# Reading a nanobody interface with DDX59

The target is human DDX59, a probable ATP-dependent RNA helicase. The binding site spans several helices and neighbouring loops, with nonpolar patches set among charged side chains.

Target sequence: NVRQIILWVEDPAKKKKLFEILNDKKLFKPPVLVFVDCKLGADLLSEAVQKITGLKSISIHSEKSQIERKNILKGLLEGDYEVVVSTGVLGRGLDLISVRLVVNFDMPSSMDEYVHQIGRVGRLGQNGTAITFINNNSKRLFWDIAKRVKPTGSILPPQLLNSP

The binder is a nanobody of 124 residues, whose binding loops are called CDR1, CDR2 and CDR3.

Starting nanobody sequence: QVQLQESGGGLVQPGSSLRLSCAASGFTFDDRAMHWVRQAPGKGPEWVSSIHGSGGDTNYATSVKGRFSISRDNPSKTLYLQMNSLRPEDSAVYYCARYGYDSGRYRLSGFDYRGQGTQVTVSS

Predicted starting complex, target first:
Amino acid sequence: NVRQIILWVEDPAKKKKLFEILNDKKLFKPPVLVFVDCKLGADLLSEAVQKITGLKSISIHSEKSQIERKNILKGLLEGDYEVVVSTGVLGRGLDLISVRLVVNFDMPSSMDEYVHQIGRVGRLGQNGTAITFINNNSKRLFWDIAKRVKPTGSILPPQLLNSP
Amino acid sequence: QVQLQESGGGLVQPGSSLRLSCAASGFTFDDRAMHWVRQAPGKGPEWVSSIHGSGGDTNYATSVKGRFSISRDNPSKTLYLQMNSLRPEDSAVYYCARYGYDSGRYRLSGFDYRGQGTQVTVSS
């Protein structure tokens, strides 16, 4: 069971919003998985999380081996890392993990990917939250996002609802 | 206005200990990781240590791990660096710092504030 929150966040404001979430005692429940759309972005943002907040953070992307990815995700679940920043191209290791909070820093390119990413939350009887940052860069998915999220009772951003 | 003021440096012999302090003001200290950075003459800045905003998690450069200890007191908005077993290569101006970020999506803009620093000189 996953609470899906959609926030309208323009690209320049995404870091500030992420740090607000990570500093928010009610929302931040480690372990946390943050998704971005490119591997350089994963490296830079994981570094930014560590340098701004001091949380133990590392990146996962295609240039890391499957063994490395599994060890990082195991470390996330065991507390060696509080935050992992990953691309949407994750491989087999991700299927085995469950986290307390997912942040889609960048909206994935498809609804199939969105469903997979939020599926990392709330397994094993735990409640969890998925927060997704959206703006006009993902306009092609607005209808699908609204259709999926509206029945859950979550309030959708007016910018998404008022889009043609 | 953000301000950071370092103190506690001095001239000491190898093997000695020093404790550096940094008084912070002008921002929500508890929300920010804090860092020590040092700069020896003729060299670029070198990251030394970092501490989580809550004070729990710490990180150290390989060159100082096991000898230096970072800590903070959030009520007094003060950052510390305990330096033990000092070596001549530890001689530098030491700065406390916090990172800032620019308007880009992922990249940080580097440290947004550091103080005037405090000189540590280790010589026989």
């Amino acid at each position: 069971n996953v609470r899906q929150i959609i926030l309208w966040v323009e690209d320049p404001a995404k870091k500030k919003k992420l740090f607000e979430i990570l500093n928010d005692k009610k929302l931040f429940k480690p372990p946390v998985l943050v998704f971005v759309d490119c591997k350089l972005g994963a490296d830079l943002l994981s570094e930014a999380v560590q340098k701004i907040t001091g949380l133990k953070s590392i990146s996962i992307h295609s240039e890391k081996s499957q063994i490395e990815r599994k060890n990082i995700l195991k470390g996330l679940l065991e507390g060696d890392y509080e935050v992992v920043v990953s691309t949407g191209v994750l491989g087999r290791g991700l299927d085995l993990i469950s986290v307390r909070l997912v942040v889609n820093f960048d909206m994935p390119s498809s609804m199939d990917e969105y469903v997979h990413q939020i599926g990392r939350v709330g397994r094993l009887g735990q409640n969890g939250t998925a927060i997704t940052f959206i703006n006009n860069n993902s306009k092609r998915l607005f209808w699908d996002i609204a259709k999926r999220v509206k029945p859950t009772g979550s309030i959708l951003p007016p910018q998404l609802l008022n889009s043609p | 206005q953000v301000q950071l003021q370092e103190s506690g440096g001095g001239l000491v012999q190898p093997g000695s200990s020093l404790r550096l302090s940094c008084a912070a003001s002008g921002f929500t200290f508890d929300d920010r990781a804090m860092h020590w950075v040092r700069q020896a003459p003729g060299k670029g800045p070198e990251w030394v240590s970092s501490i989580h905003g809550s004070g729990g998690d710490t990180n150290y450069a390989t060159s100082v791990k096991g000898r230096f200890s970072i800590s903070r007191d959030n009520p007094s908005k003060t950052l510390y660096l305990q330096m033990n077993s000092l070596r001549p290569e530890d001689s530098a101006v030491y700065y406390c710092a916090r990172y800032g970020y620019d308007s880009g999506r992922y990249r940080l803009s580097g440290f947004d504030y550091r103080g005037q620093g405090t000189q540590v000189t280790v010589s026989s």

All structures and effects described here are computational predictions about the interface, not measurements. Residues are numbered sequentially along each chain shown, not by an antibody scheme. Each design makes one edit to the parent sequence, meaning the best sequence so far, and is compared with it.

## CDR1 and target Ile52

The first design changes binder Arg32 to His. The arginine makes only glancing contact with target Ile52. The modelled interaction gets weaker, and the edit is dropped. The variant cannot be placed reliably on the target, so there are no contacts to explain the result.

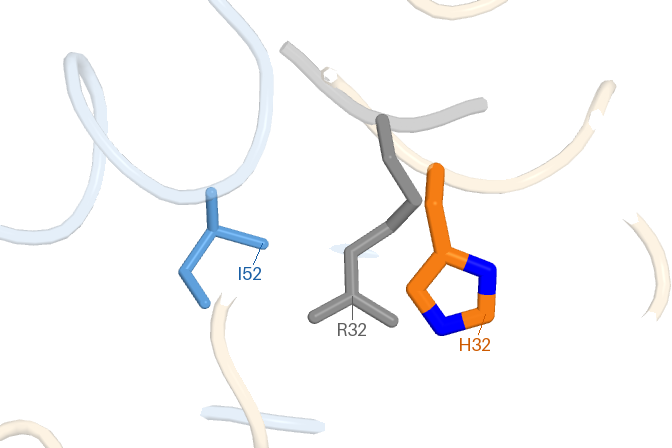
Binder Arg32 to His beside target Ile52, with the old side chain in gray, the new one in orange and the target in blue. These views use one predicted model apiece and draw its polar contacts as dashes; the text follows the consensus of the predictions, so the two can differ.

Next door, the edit is binder Ala33 to Thr. The alanine rests against target Thr53, and its backbone hydrogen-bonds to the backbone of target Ile52. This edit is expected to reduce affinity, so alanine stays. Again the predicted placement is uncertain. One possibility is that two backbones this close leave little room for a branched side chain.

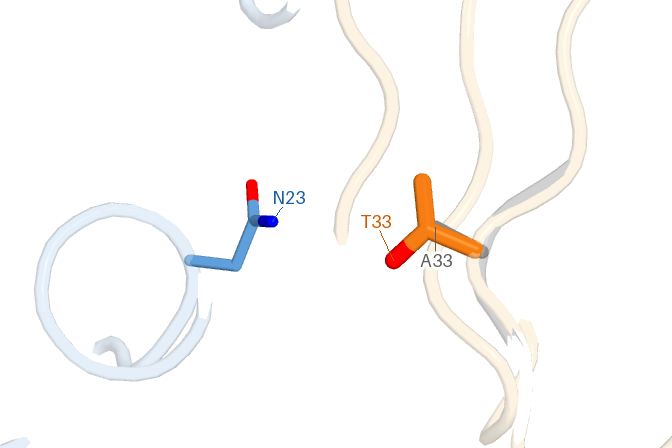
Binder Ala33 to Thr, with the old binder laid onto the new pose and target Asn23 drawn.

Another design changes binder Arg32 to Phe, replacing the side chain that grazes target Ile52. The edit is predicted to boost binding greatly, and it enters the parent sequence. Phe32 packs against that isoleucine, although a backbone hydrogen bond from binder Asp102 to target Lys15 is lost. A large nonpolar ring probably suits this hydrophobic surface better than either charged arginine or the smaller, more polar ring of histidine.

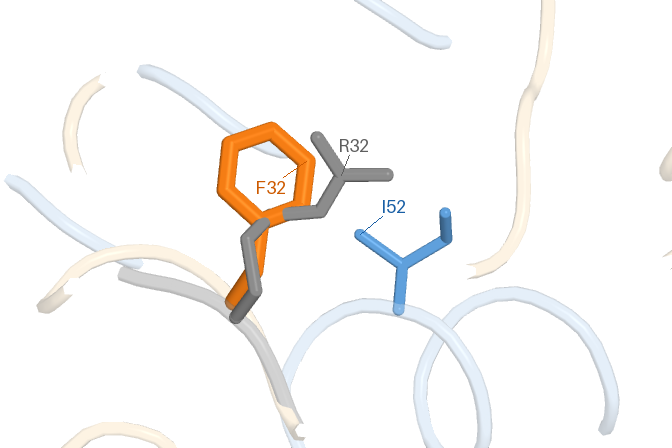
Binder Arg32 to Phe beside target Ile52.

## CDR2 and the loop at target Gly54

Binder His52 lies against target Gly54 and Leu55, and this design changes His52 to Asn. Predicted binding stays about the same, and histidine is retained. Asn52 touches only Gly54. Binder Ala33 loses contact with target Thr53, and binder His35 loses its hydrogen bond to the backbone of target Lys51. Gains in CDR3 may compensate: binder Asp102 recovers its bond to target Lys15, and binder Ser103 meets target Pro12.

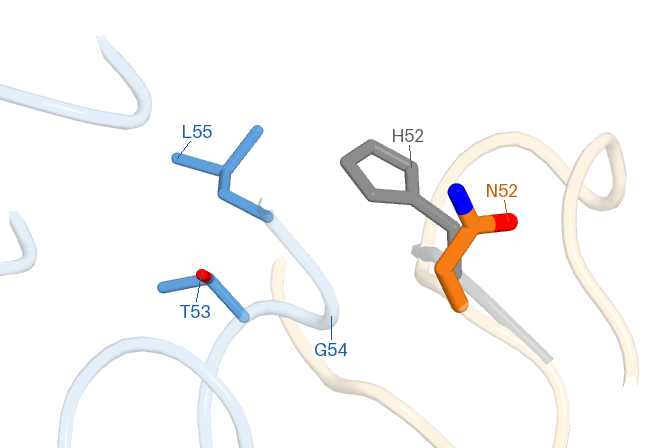
Binder His52 to Asn, with target Thr53, Gly54 and Leu55.

## CDR3 between target Lys15 and Leu44

Binder Arg107 touches target Leu44 and makes a backbone hydrogen bond to target Lys15. Changing Arg107 to Met leaves expected affinity essentially unchanged, and the edit is not kept. Methionine preserves both contacts, which suggests that neither needs the positive charge.

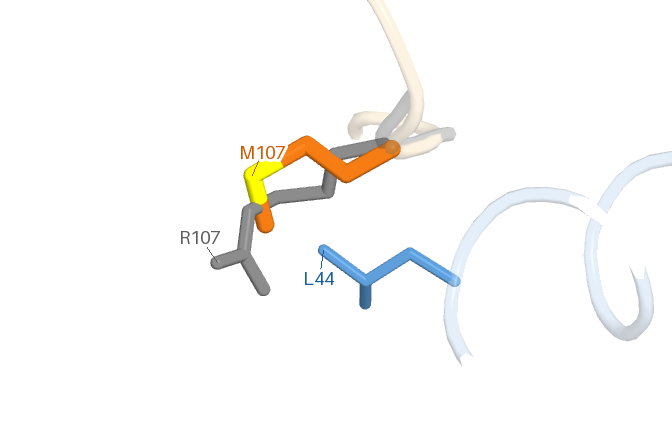
Binder Arg107 to Met beside target Leu44.

The following design changes binder Arg107 to Phe, putting a ring where arginine meets target Lys15 and Leu44. The modelled interaction is about as strong as before, so the parent sequence stands. Phe107 keeps both contacts. Binder Asp57 gains a salt bridge to target Lys56 and binder Asp102 a backbone bond to target Lys15, while binder Arg105 loses its salt bridge to target Asp11 and its contact with target Phe105. These shifts may roughly cancel.

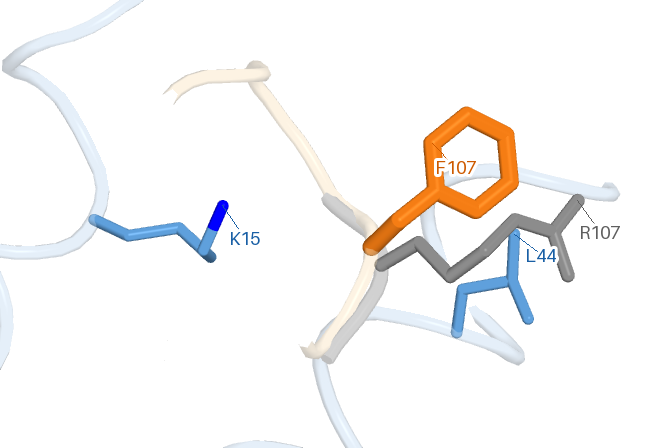
Binder Arg107 to Phe, with target Lys15 and Leu44.

Changing binder Arg107 to Glu reverses the charge at the same spot by target Lys15 and Leu44. This is expected to enhance affinity, and Glu107 joins Phe32 in the parent sequence. Glutamate makes the same contacts as arginine. Nearby, binder Tyr106 gains contact with target Leu45, and binder Arg105 stops packing against target Lys14 and Phe105.

The contacts alone do not explain the gain. Since the neutral replacements make little difference, the negative charge itself may help beside this lysine-rich stretch of the target, even though Glu107 forms no salt bridge in the model.

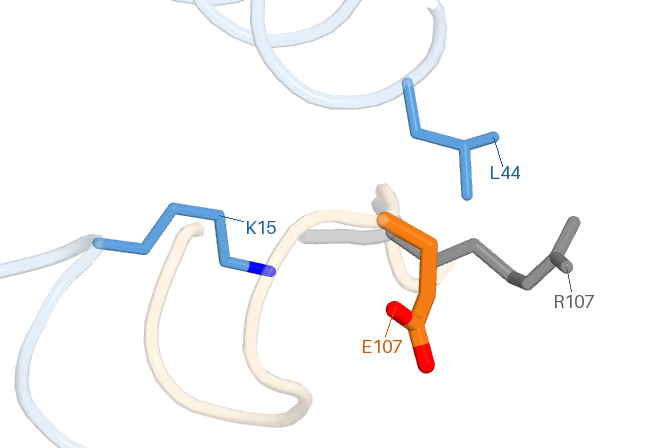
Binder Arg107 to Glu, with target Lys15 and Leu44.

## The target's acidic patch and the CDR2 edge

Binder Arg105 forms salt bridges with target Asp11, Asp37 and Asp106, but also sits near the like charge of target Lys14. With the edit Arg105 to Ile, predicted binding holds level, and arginine stays. Ile105 makes no salt bridges and instead lies against target Asp11 and Phe105. Binder Asp31 gains a backbone hydrogen bond to target Asn23, and binder Tyr106 loses contact with target Leu44. New packing and relief from repulsion plausibly offset the lost charge pairs.

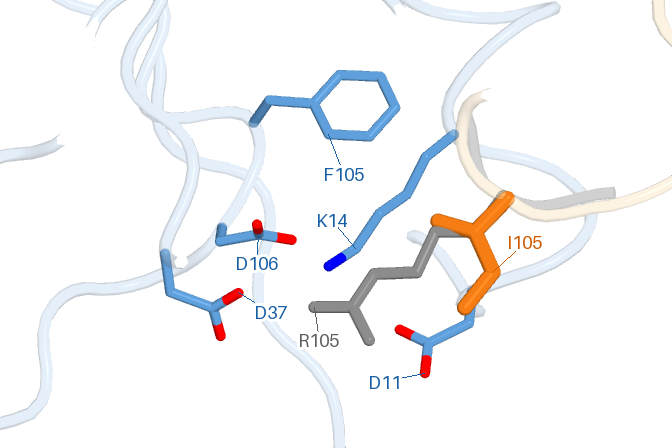
Binder Arg105 to Ile, with target Asp11, Lys14, Asp37, Phe105 and Asp106.

Back in CDR2, the edit is binder His52 to Leu, where histidine covers target Gly54 and Leu55. The modelled interaction gets much weaker, and the edit is discarded. Leu52 touches only Gly54. Binder Ala33 loses target Thr53, binder His35 loses its bond to target Lys51, and binder Tyr99 loses target Ile52, while binder Arg105 regains packing with target Lys14 and Phe105.

Asparagine causes similar losses at no predicted cost in an earlier parent sequence, so the contacts do not account for so large a drop. The position may need a side chain with a polar group.

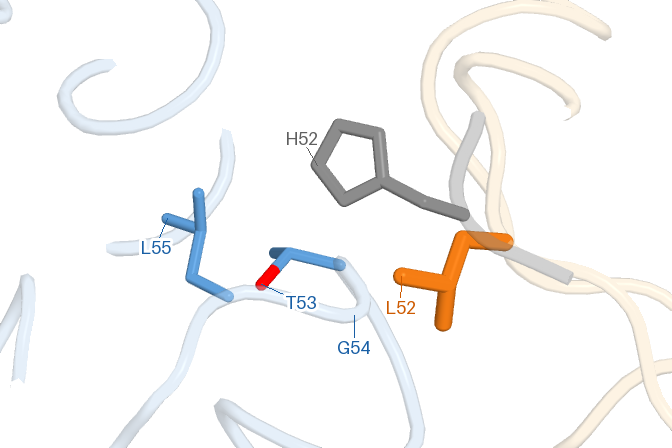
Binder His52 to Leu, with target Thr53, Gly54 and Leu55.

The next design changes binder Arg105 to Tyr, again replacing the partner of target Asp11, Asp37 and Asp106. Expected affinity hardly moves, and the parent sequence is unchanged. Tyr105 rests against target Asp11, Lys14 and Phe105 and hydrogen-bonds to target Lys14 and Asp106. Binder His52, Gly53 and Tyr101 gain hydrogen bonds, while binder Ala33, His35 and Tyr99 lose contacts. Position 105 apparently can engage this mixed surface through charge, packing or hydrogen bonding to similar effect.

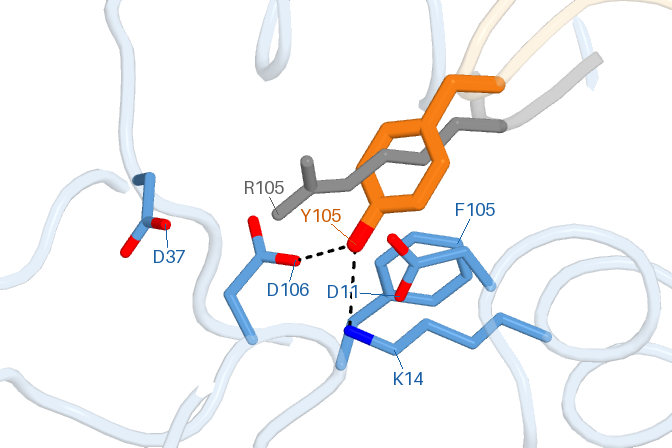
Binder Arg105 to Tyr, with target Asp11, Lys14, Asp37, Phe105 and Asp106.

Changing binder His52 to Arg puts a longer, positive side chain in place of the ring on target Gly54 and Leu55. The edit is predicted to boost binding and is carried forward. Arg52 keeps Gly54, gives up Leu55 and forms a salt bridge with target Glu82, while binder Tyr99 loses contact with target Ile52.

The salt bridge is the likely reason, since histidine, asparagine and leucine make none here. Target Glu82 also lies near binder Asp57, so the added positive charge may soften the repulsion between those acids.

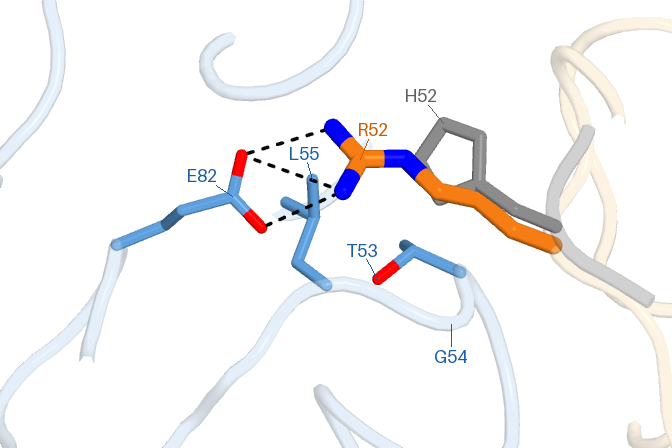
Binder His52 to Arg, with target Thr53, Gly54, Leu55 and Glu82.

## CDR1 and target Lys51

Binder His35 hydrogen-bonds to the backbone of target Lys51. When the edit is His35 to Asn, the modelled interaction remains comparable, and histidine is kept. The shorter asparagine finds no consistent partner on the target. Binder Asp31 and Phe32 lose contact with target Phe19, as does binder Ala33 with target Thr53, while binder Asp102 gains a backbone bond to target Lys15. The His35 hydrogen bond therefore seems dispensable in this setting.

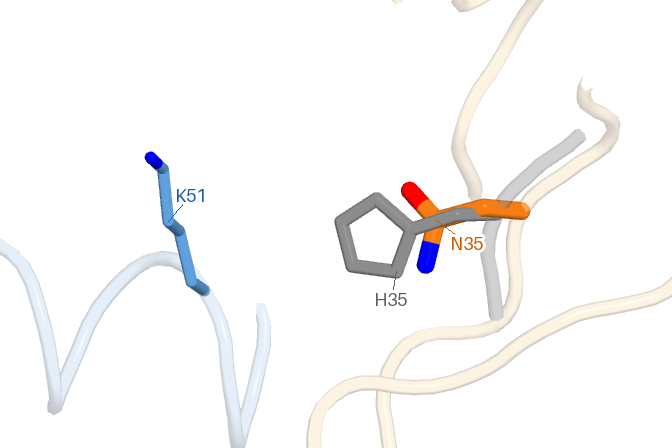
Binder His35 to Asn beside target Lys51.

## CDR3 around target Asp37 and Pro12

This design changes binder Tyr106 to Arg. The tyrosine nestles among target Val36, Cys38, Gly41, Leu44, Leu45 and Phe105, and hydrogen-bonds to target Asp37 and Asp106. The edit is predicted to diminish binding, so tyrosine stays.

Arg106 forms salt bridges with both aspartates but no longer touches target Val36, Cys38 or Leu44. Binder Tyr101 also loses target Lys15 and Ile52, and binder Gly104 loses its backbone bond to target Lys15, though binder Tyr99 and Leu108 gain contacts. Tyrosine probably fits because its ring fills a largely nonpolar pocket while its hydroxyl satisfies the acids. Charge pairing does not appear to replace that fit.

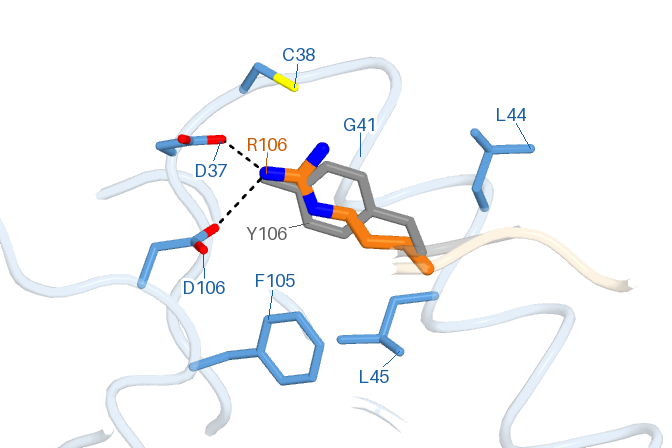
Binder Tyr106 to Arg, with target Asp37, Cys38, Gly41, Leu44, Leu45, Phe105 and Asp106.

Binder Gly104 meets the target through a backbone hydrogen bond to Lys15. Changing Gly104 to Trp has no clear effect on expected affinity, and the edit is not adopted. Trp104 keeps the bond and adds packing against target Asp11 and Pro12. Binder Tyr99, Ser103 and Arg105 also gain contacts, but binder Tyr106 loses target Leu45 and binder Glu107 loses target Leu44. There seems to be room for bulk, with gains in one part of the loop balanced by losses in another.

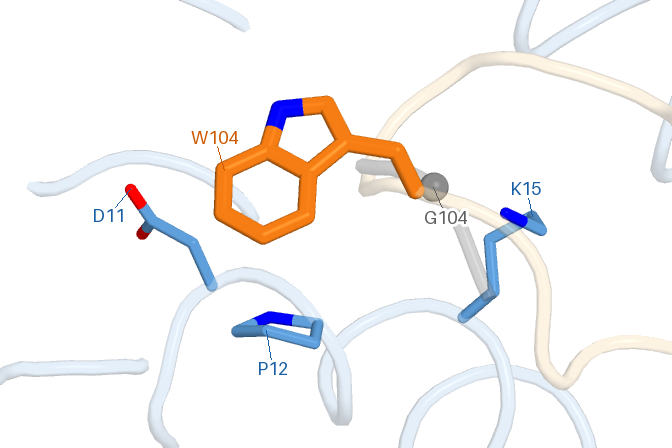
Binder Gly104 to Trp, with target Asp11, Pro12 and Lys15.

## The interface as a whole

The best-ranked design in the series carries binder Arg32 to Phe, His52 to Arg and Arg107 to Glu. Its modelled interaction is far stronger than that of the starting nanobody, and its interface is predicted with confidence.

Final nanobody sequence: QVQLQESGGGLVQPGSSLRLSCAASGFTFDDFAMHWVRQAPGKGPEWVSSIRGSGGDTNYATSVKGRFSISRDNPSKTLYLQMNSLRPEDSAVYYCARYGYDSGRYELSGFDYRGQGTQVTVSS

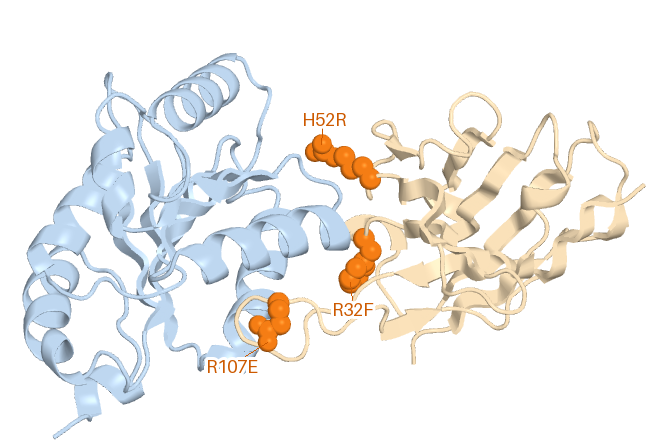
The whole final complex, with the target in pale blue, the binder in pale orange and the side chains that differ from the start as orange spheres.

The predictions favor aromatic side chains at two places on the binder: nonpolar Phe32 against target Phe19 and Ile52, and Tyr106 in the pocket edged by target Asp37 and Asp106. They also favor a long positive side chain at binder position 52, within reach of target Glu82, a negative one at binder position 107, and a small residue at binder position 33, where the backbones meet. Binder Tyr99, Tyr101 and Leu108 add packing around target Lys51 and Ile52, although no edit tests them.

Binder positions 35, 104 and 105 tolerate the replacements tried, without predicted benefit. The choices the predictions argue against, all on the binder, are histidine or arginine at 32, threonine at 33, arginine in place of Tyr106 and, especially, leucine at 52.